# Mutations in a minibinder against a Veillonella DUF2812 domain-containing protein

Target, a DUF2812 domain-containing protein from Veillonella: MCVLYKVDNQLKTQYSASQEIFWAELRTLTNEVDLKVDSITPFIFDISTLSPHFVVKFMDVDDSNNIKKFISKNGWELSGNYYQKEIDGQLYYLSIKEDTPDEVVLEFSEKGL

Starting binder: NEFEKEKELYRKIKEDIEDELEKRLKENFKNLDKKKIEAAISLAASIGFYLAKQGKLTEKVKDKIIDAVVEFRKNGGRLKTIFELKDKVLQ

This is the structural model for those sequences.
């Protein structure tokens, strides 16, 4: 059993659309905040969901509140412990993790946490 | 199952590029730690995975991804430059 570039076309279509949206949301963040990237993982393989997870870790962050303000400015609405945004009739989710003062992790997903 | 197929695709892409990318990173950066090398490899594999699911990943494109990630790290790893390089990979 070998992994080939012939992966199921249905999966290709579904994940491609969500990935495009998450990359686009990330691009809008660059317009206002100058951030250094530690890592990007555009798909986290979570067997409990069929939706893509998109995880970005920033380093050397001066003030995470600037990131939060920009996210809210761009249509993400805080609901409890995570943000939600409707894009093209589909609801998306964003969580922010701040384990240390200078590192911020953003996690986008198509399904609620 | 479908999730295992996706894990295998990502892992295969990562295996295809990691040795050359690590070599290139070590040639361009002294004392680049193992964690930063792994982060760069993850970024390159993630772009490759995304393009492979669109049917756009070729050997030529893999080479361009490696070049783009090396250039990205040379330019300080700023988020805004990643989009310039991501766009260039498909030219």
């Amino acid at each position: 059993m070998c992994v080939l570039y012939k992966v199921d076309n249905q999966l290709k279509t579904q994940y491609s659309a969500s990935q495009e949206i998450f990359w686009a949301e990330l691009r809008t963040l660059t317009n206002e905040v100058d951030l250094k990237v530690d890592s990007i993982t555009p798909f986290i393989f979570d067997i409990s969901t069929l939706s893509p997870h998109f995880v970005v870790k920033f380093m050397d962050v001066d003030d995470s509140n600037n990131i939060k303000k920009f996210i809210s400015k761009n249509g993400w609405e805080l609901s409890g412990n995570y943000y939600q945004k409707e894009i093209d009739g589909q609801l998306y989710y964003l969580s922010i993790k701040e384990d240390t003062p200078d590192e911020v992790v953003l996690e986008f997903s198509e399904k609620g946490l | 199952n479908e999730f295992e197929k996706e894990k295998e695709l990502y892992r295969k892409i990562k295996e295809d590029i990691e040795d050359e990318l690590e070599k290139r990173l070590k040639e361009n950066f002294k004392n680049l730690d193992k964690k930063k090398i792994e982060a760069a490899i993850s970024l390159a594999a993630s772009i490759g995975f995304y393009l492979a699911k669109q049917g756009k990943l070729t050997e030529k494109v893999k080479d361009k991804i490696i070049d783009a990630v090396v250039e990205f790290r040379k330019n300080g790893g700023r988020l805004k430059t990643i989009f310039e390089l991501k766009d260039k990979v498909l030219q």

All structures here were predicted, and the binding outcomes were computed from their interfaces rather than measured.

1. R73Q, in binder helix 3, left predicted affinity about the same. Arginine had hydrogen-bonded to the backbone of target V37 and D38, whereas glutamine made no lasting contact. The binder shifted and its S42 bonded to the backbone of target I40, possibly offsetting the loss. The starting binder remained the parent sequence.

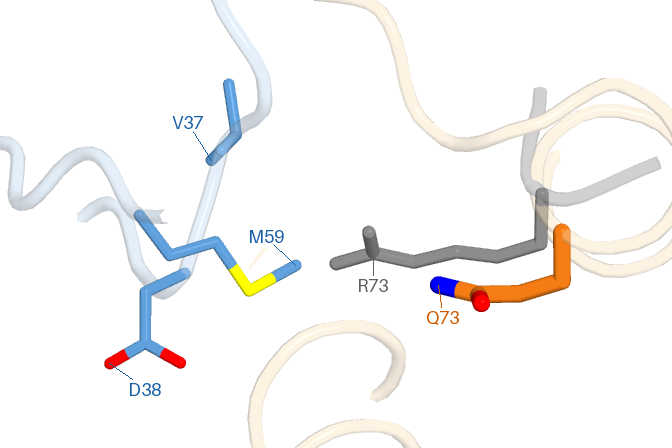
R73Q beside target V37 and D38, with the old side chain gray, the new one orange and target residues blue. Each close-up shows one of several predicted models, with close polar atoms joined by dashes; the discussion ignores those that don't recur across predictions.

2. L9A, in helix 1, was predicted to have little effect on binding and was not kept. Leucine had no stable partner, and alanine only grazed target V7, so there was probably little to lose. The binder shifted, bringing its K53 against target S16.

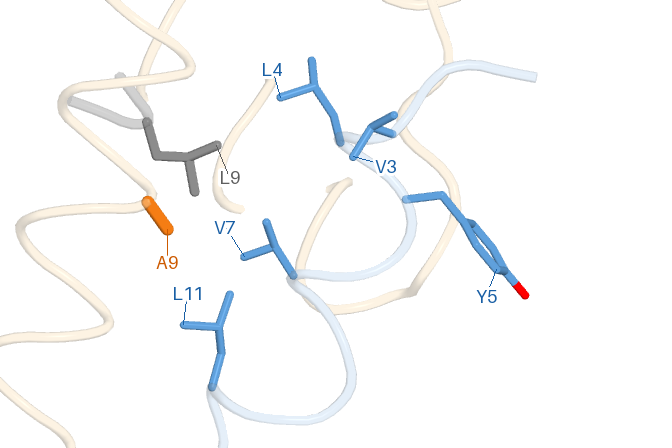
L9A near target Y5, V7 and L11.

3. With E2F, at the start of helix 1, predicted affinity held steady. Glutamate had scarcely reached target D8, while the phenylalanine ring rested against target K12. That added contact apparently counted for little, and the parent sequence stood.

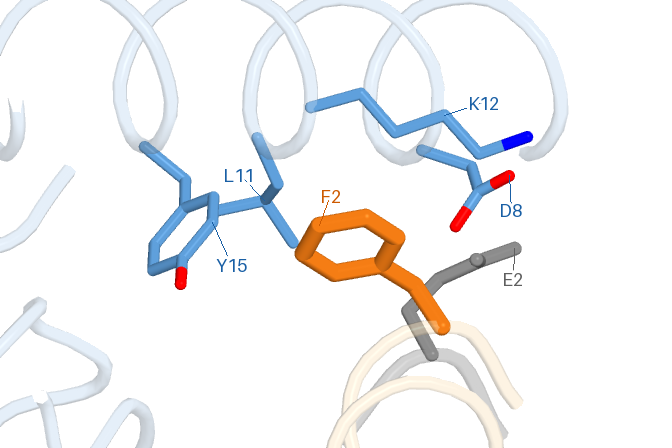
E2F near target D8 and K12, with the old binder overlaid on the new pose.

4. E2W was also expected to leave affinity unchanged. Unlike glutamate, the large indole packed against target L11, K12 and Y15, and the residue's backbone hydrogen-bonded to target D8. A broader contact surface thus did not ensure a better prediction, and E2 was retained.

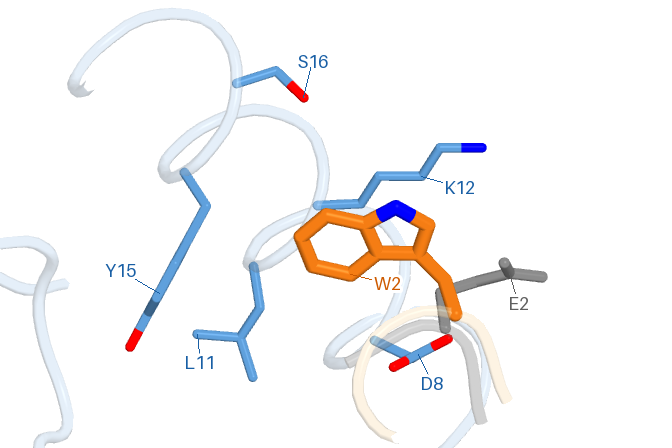
E2W near target D8, L11, K12 and Y15, with the old binder overlaid on the new pose.

5. K7E reversed a charge in helix 1 with no appreciable change in predicted binding. Lysine had lain against target F45, which glutamate only brushed, while binder K53 gained a hydrogen bond to target S16. The lysine's packing seemed dispensable in this setting. The mutation was not carried forward.

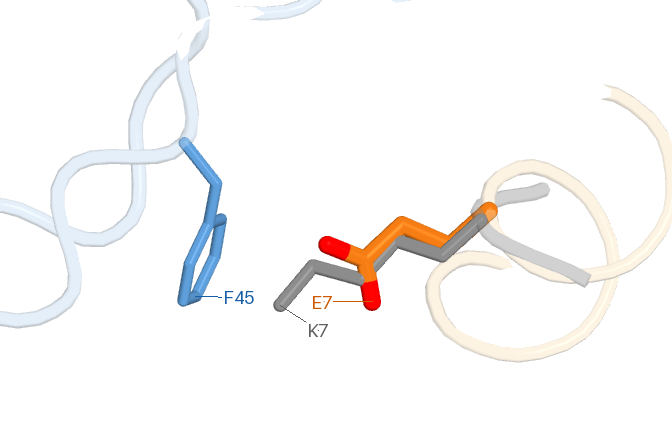
K7E beside target F45, with the old binder overlaid on the new pose.

6. F83D, in helix 4, was predicted to diminish binding greatly and was discarded. Phenylalanine had nestled among W23, L26, R27 and T30 on a target helix. The variant could not be placed reliably, so its contacts were unknown. A short, charged aspartate, costly to remove from water, was probably a poor substitute for a ring covering that surface.

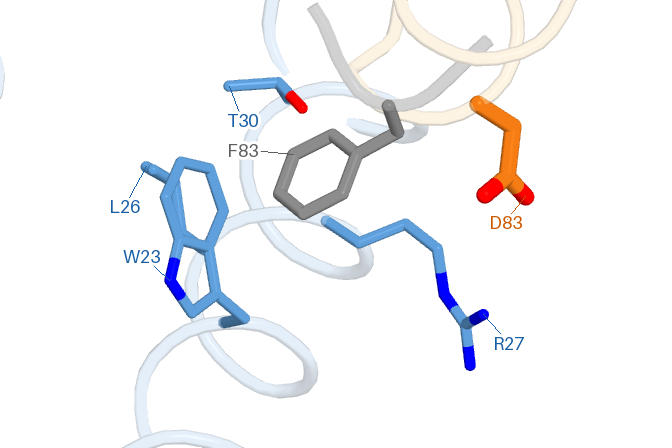
F83D with target W23, L26, R27 and T30.

7. Predicted affinity hardly moved with K7L. Leucine gave up lysine's packing against target F45 and only skimmed target F43. Together with K7E, this suggested that position 7 tolerated quite different chemistries in the starting binder, which remained the parent sequence.

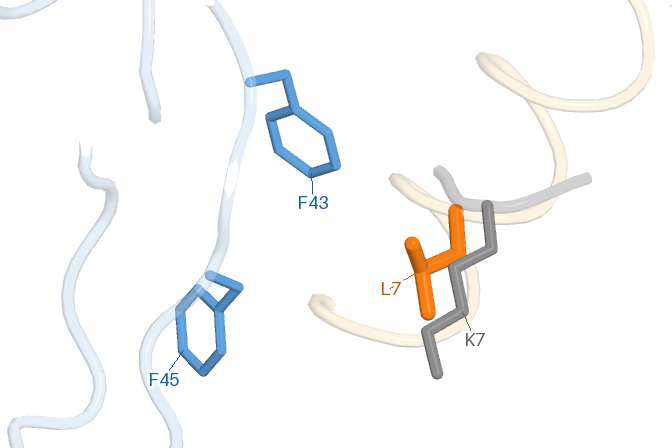
K7L beside target F43 and F45.

8. E6L, in helix 1, was predicted to boost binding. Glutamate had packed against target Y15 and F45, whereas leucine sat against target L11 and Y15, nonpolar surfaces that plausibly suited a hydrocarbon better than a carboxylate. Binder K5 also met target L11, binder Y10 met target P42, and binder S42 bonded to the backbone of target I40. This variant became the parent sequence.

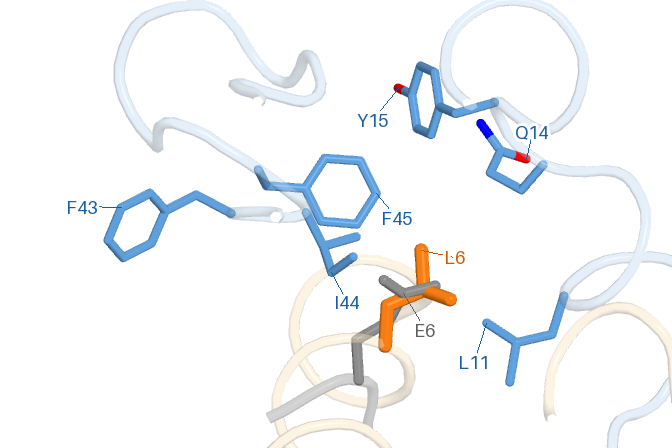
E6L among target L11, Y15, F43 and F45.

9. F3P made little difference to expected affinity and was not adopted. Proline packed against target F45, as phenylalanine did in this parent sequence. Proline often disrupts helices, but its location in the first turn of helix 1 may have made it tolerable.

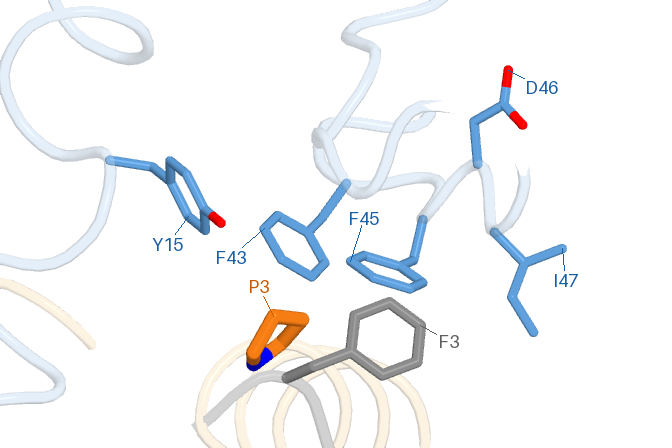
F3P near target Y15, F43 and F45.

10. Predicted affinity increased with K53L, in helix 2. Lysine's hydrogen bond to the backbone of target Q14 gave way to leucine packing against target Y15 and S16, and binder I47 reached target W23. Extending the nonpolar cover around target Y15 was apparently worth more than the polar bond. K53L joined E6L in the parent sequence.

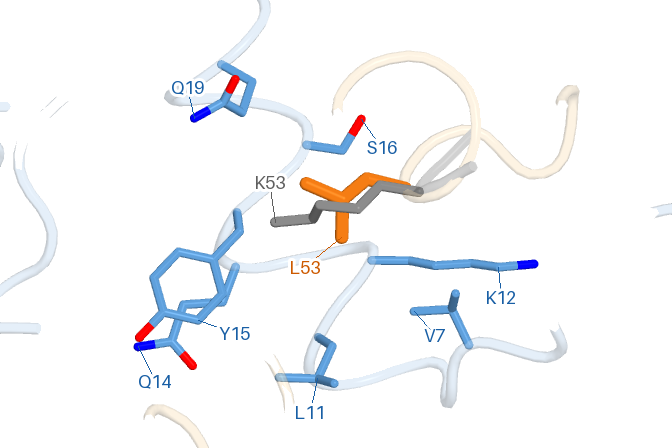
K53L beside target Q14, Y15 and S16.

11. L43V, also in helix 2, was expected to enhance affinity greatly. Both side chains packed against target I40, so the local contact did not explain the gain. Farther away, binder E4 hydrogen-bonded to the backbone of target T49, and binder K7 to target T49 and the backbone of target I47. The smaller valine may have let the whole binder settle more favorably. L43V was carried forward.

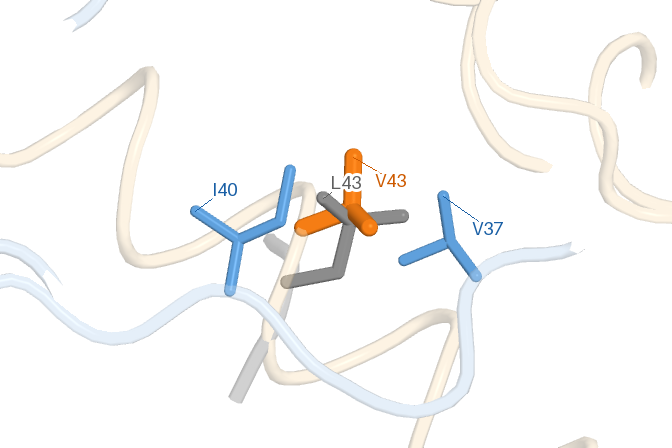
L43V beside target V37 and I40.

12. With L6N, predicted affinity decreased. Leucine had by now packed against target N9, Y15 and F43, while asparagine met target L11 and Y15. Nearby, binder F3 lost target L11 and T49. Like the earlier comparison with glutamate, this suggested a preference for a nonpolar side chain at position 6, and leucine stayed.

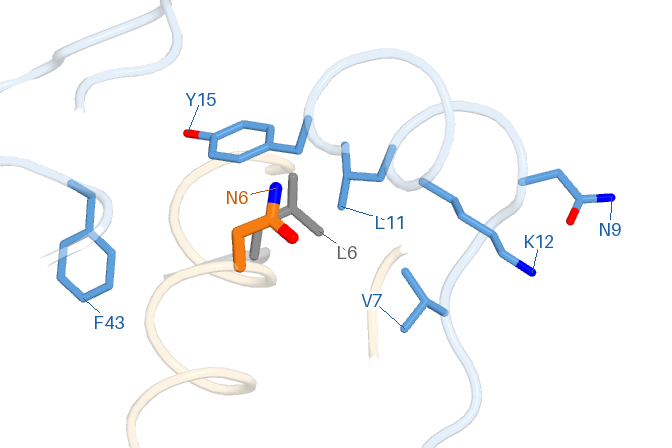
L6N among target N9, L11, Y15 and F43.

13. A39K, in helix 2, was expected to reduce affinity sharply and was rejected. Lysine kept alanine's packing against target D38 and even added a salt bridge to it. However, binder F3 lost target L11 and T49, and binder E4 lost its bond to the target T49 backbone. Accommodating the long side chain may have unsettled the fit elsewhere, outweighing the charge pair.

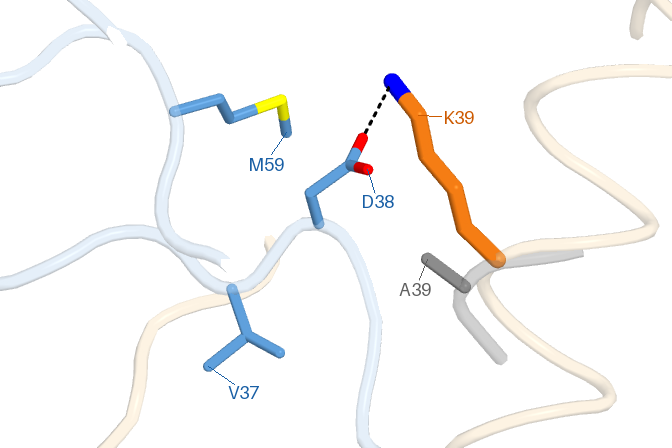
A39K near target V37, D38 and M59.

14. K12I, in helix 1, was essentially neutral for predicted binding. Lysine had leaned on target Y5, but isoleucine found no lasting partner, and binder L9, I13 and D16 also lost that tyrosine. Contacts with this part of the target's N-terminal loop therefore seemed to contribute little. The parent sequence was unchanged.

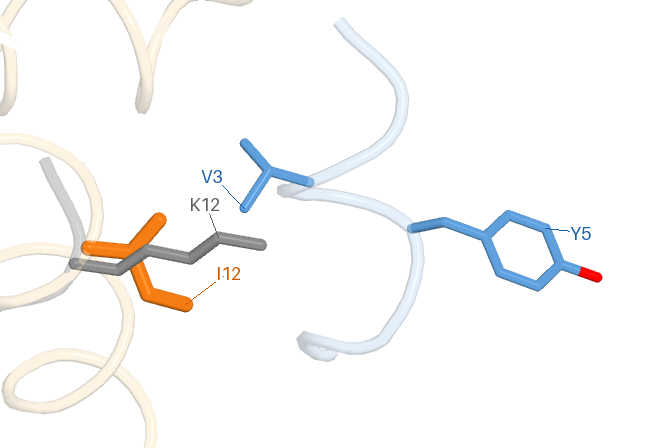
K12I near target V3 and Y5.

15. F3D was predicted to diminish binding and was not kept. In this parent sequence, phenylalanine sat among target L11, Y15, T49, L50, S51 and P52. Aspartate met only target F45, and hydrogen bonds from binder E4 and K7 to the target loop were lost. Since proline had been tolerated earlier, albeit in different surroundings, the likely problem was placing a charge at a largely nonpolar site.

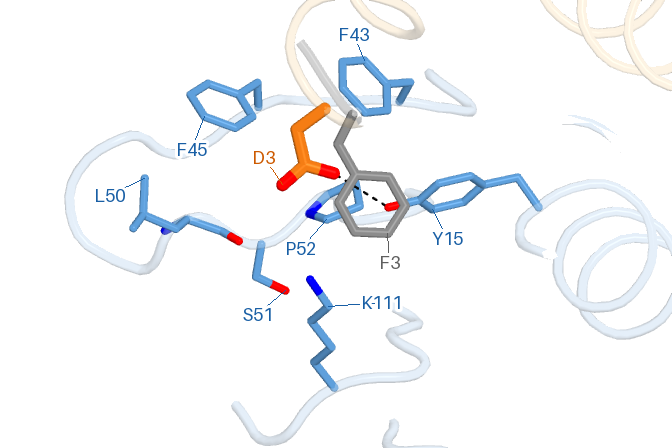
F3D with target Y15, F45, L50, S51 and P52.

16. Predicted affinity decreased steeply with Y10K, in helix 1. Tyrosine had packed against target P42, F43 and F45. Lysine kept target P42 and hydrogen-bonded to the backbone of target F43, but no longer packed against either phenylalanine. A flexible, charged chain probably could not replace the broad aromatic face, so tyrosine was retained.

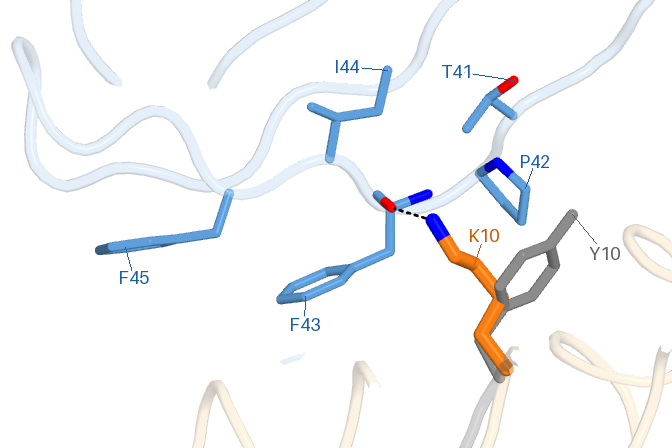
Y10K beside target P42, F43 and F45.

17. E2L was expected to reduce affinity and was dropped. Glutamate now hydrogen-bonded to target N9 through both backbone and side chain, and touched target L11. Leucine packed against target Q10 and L11 without those bonds, while binder F3 lost target L11, Y15 and T49. The N9 bonds were absent from the starting binder, which may explain why E2F and E2W had carried no such cost.

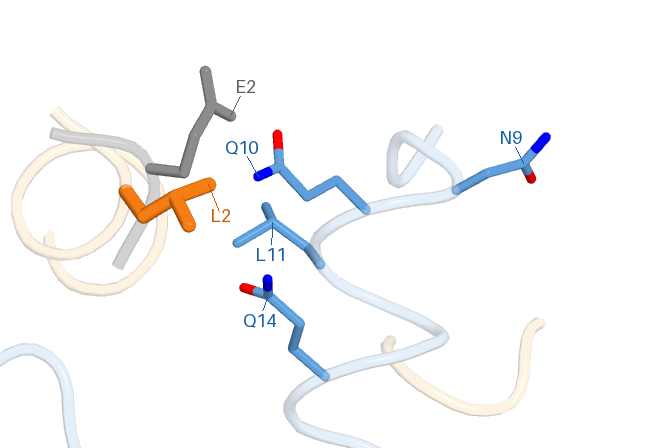
E2L near target N9, Q10 and L11.

18. F3L left predicted affinity about level and was not adopted. Leucine packed against target Y15, F43 and T49, preserving part of phenylalanine's wider footprint, and binder E2 gained contacts with target Q10. Nonpolar character therefore seemed more important here than aromaticity. Hydrogen bonds from binder E4 and K7 to target T49 were lost, suggesting that they were not essential.

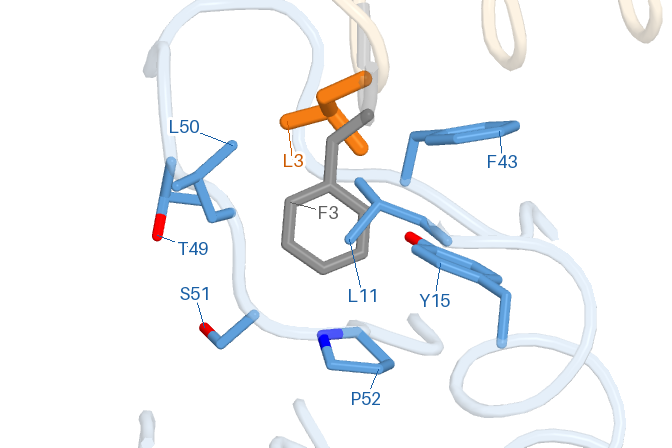
F3L among target L11, Y15, F43 and T49.

The best variant overall combined E6L, K53L and L43V, and its predicted affinity was far above that of the starting binder.

Final binder: NEFEKLKELYRKIKEDIEDELEKRLKENFKNLDKKKIEAAISVAASIGFYLALQGKLTEKVKDKIIDAVVEFRKNGGRLKTIFELKDKVLQ

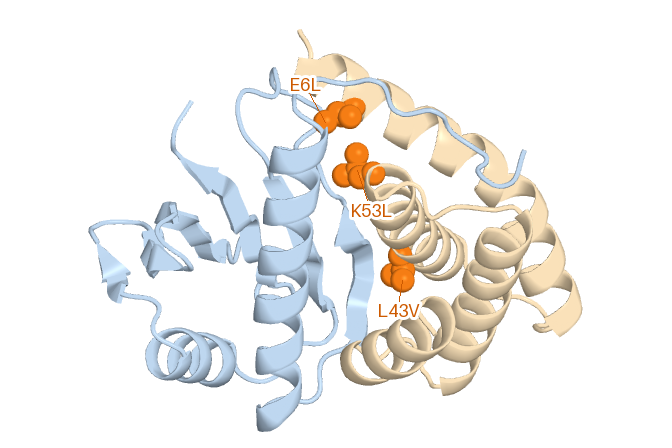
The final complex, with the target pale blue, the binder pale orange and the side chains changed by E6L, L43V and K53L as orange spheres.

The predictions favored a binder that covered the target's hydrophobic patches with nonpolar side chains. Binder Y10 against target P42, F43 and F45, and binder F83 against target W23, L26, R27 and T30, appeared to be aromatic anchors, although each was compared only with a charged replacement. Around target Y15, the predictions preferred leucine at binder positions 6 and 53 and accepted phenylalanine or leucine at position 3. Facing target D38 and I40, they favored compact side chains, alanine at binder position 39 and valine at 43. Glutamate was preferred to leucine at binder position 2 once it could bond to target N9.

The changes to avoid were aspartate at binder position 3 or 83, lysine at 10, 39 or 53, and a polar residue at 6. Binder positions 7, 9, 12 and 73 tolerated the mutations tried, in the parent sequences where they were tested. Throughout, predicted binding seemed to depend more on suitable size and chemistry at the main patches than on simply adding contacts.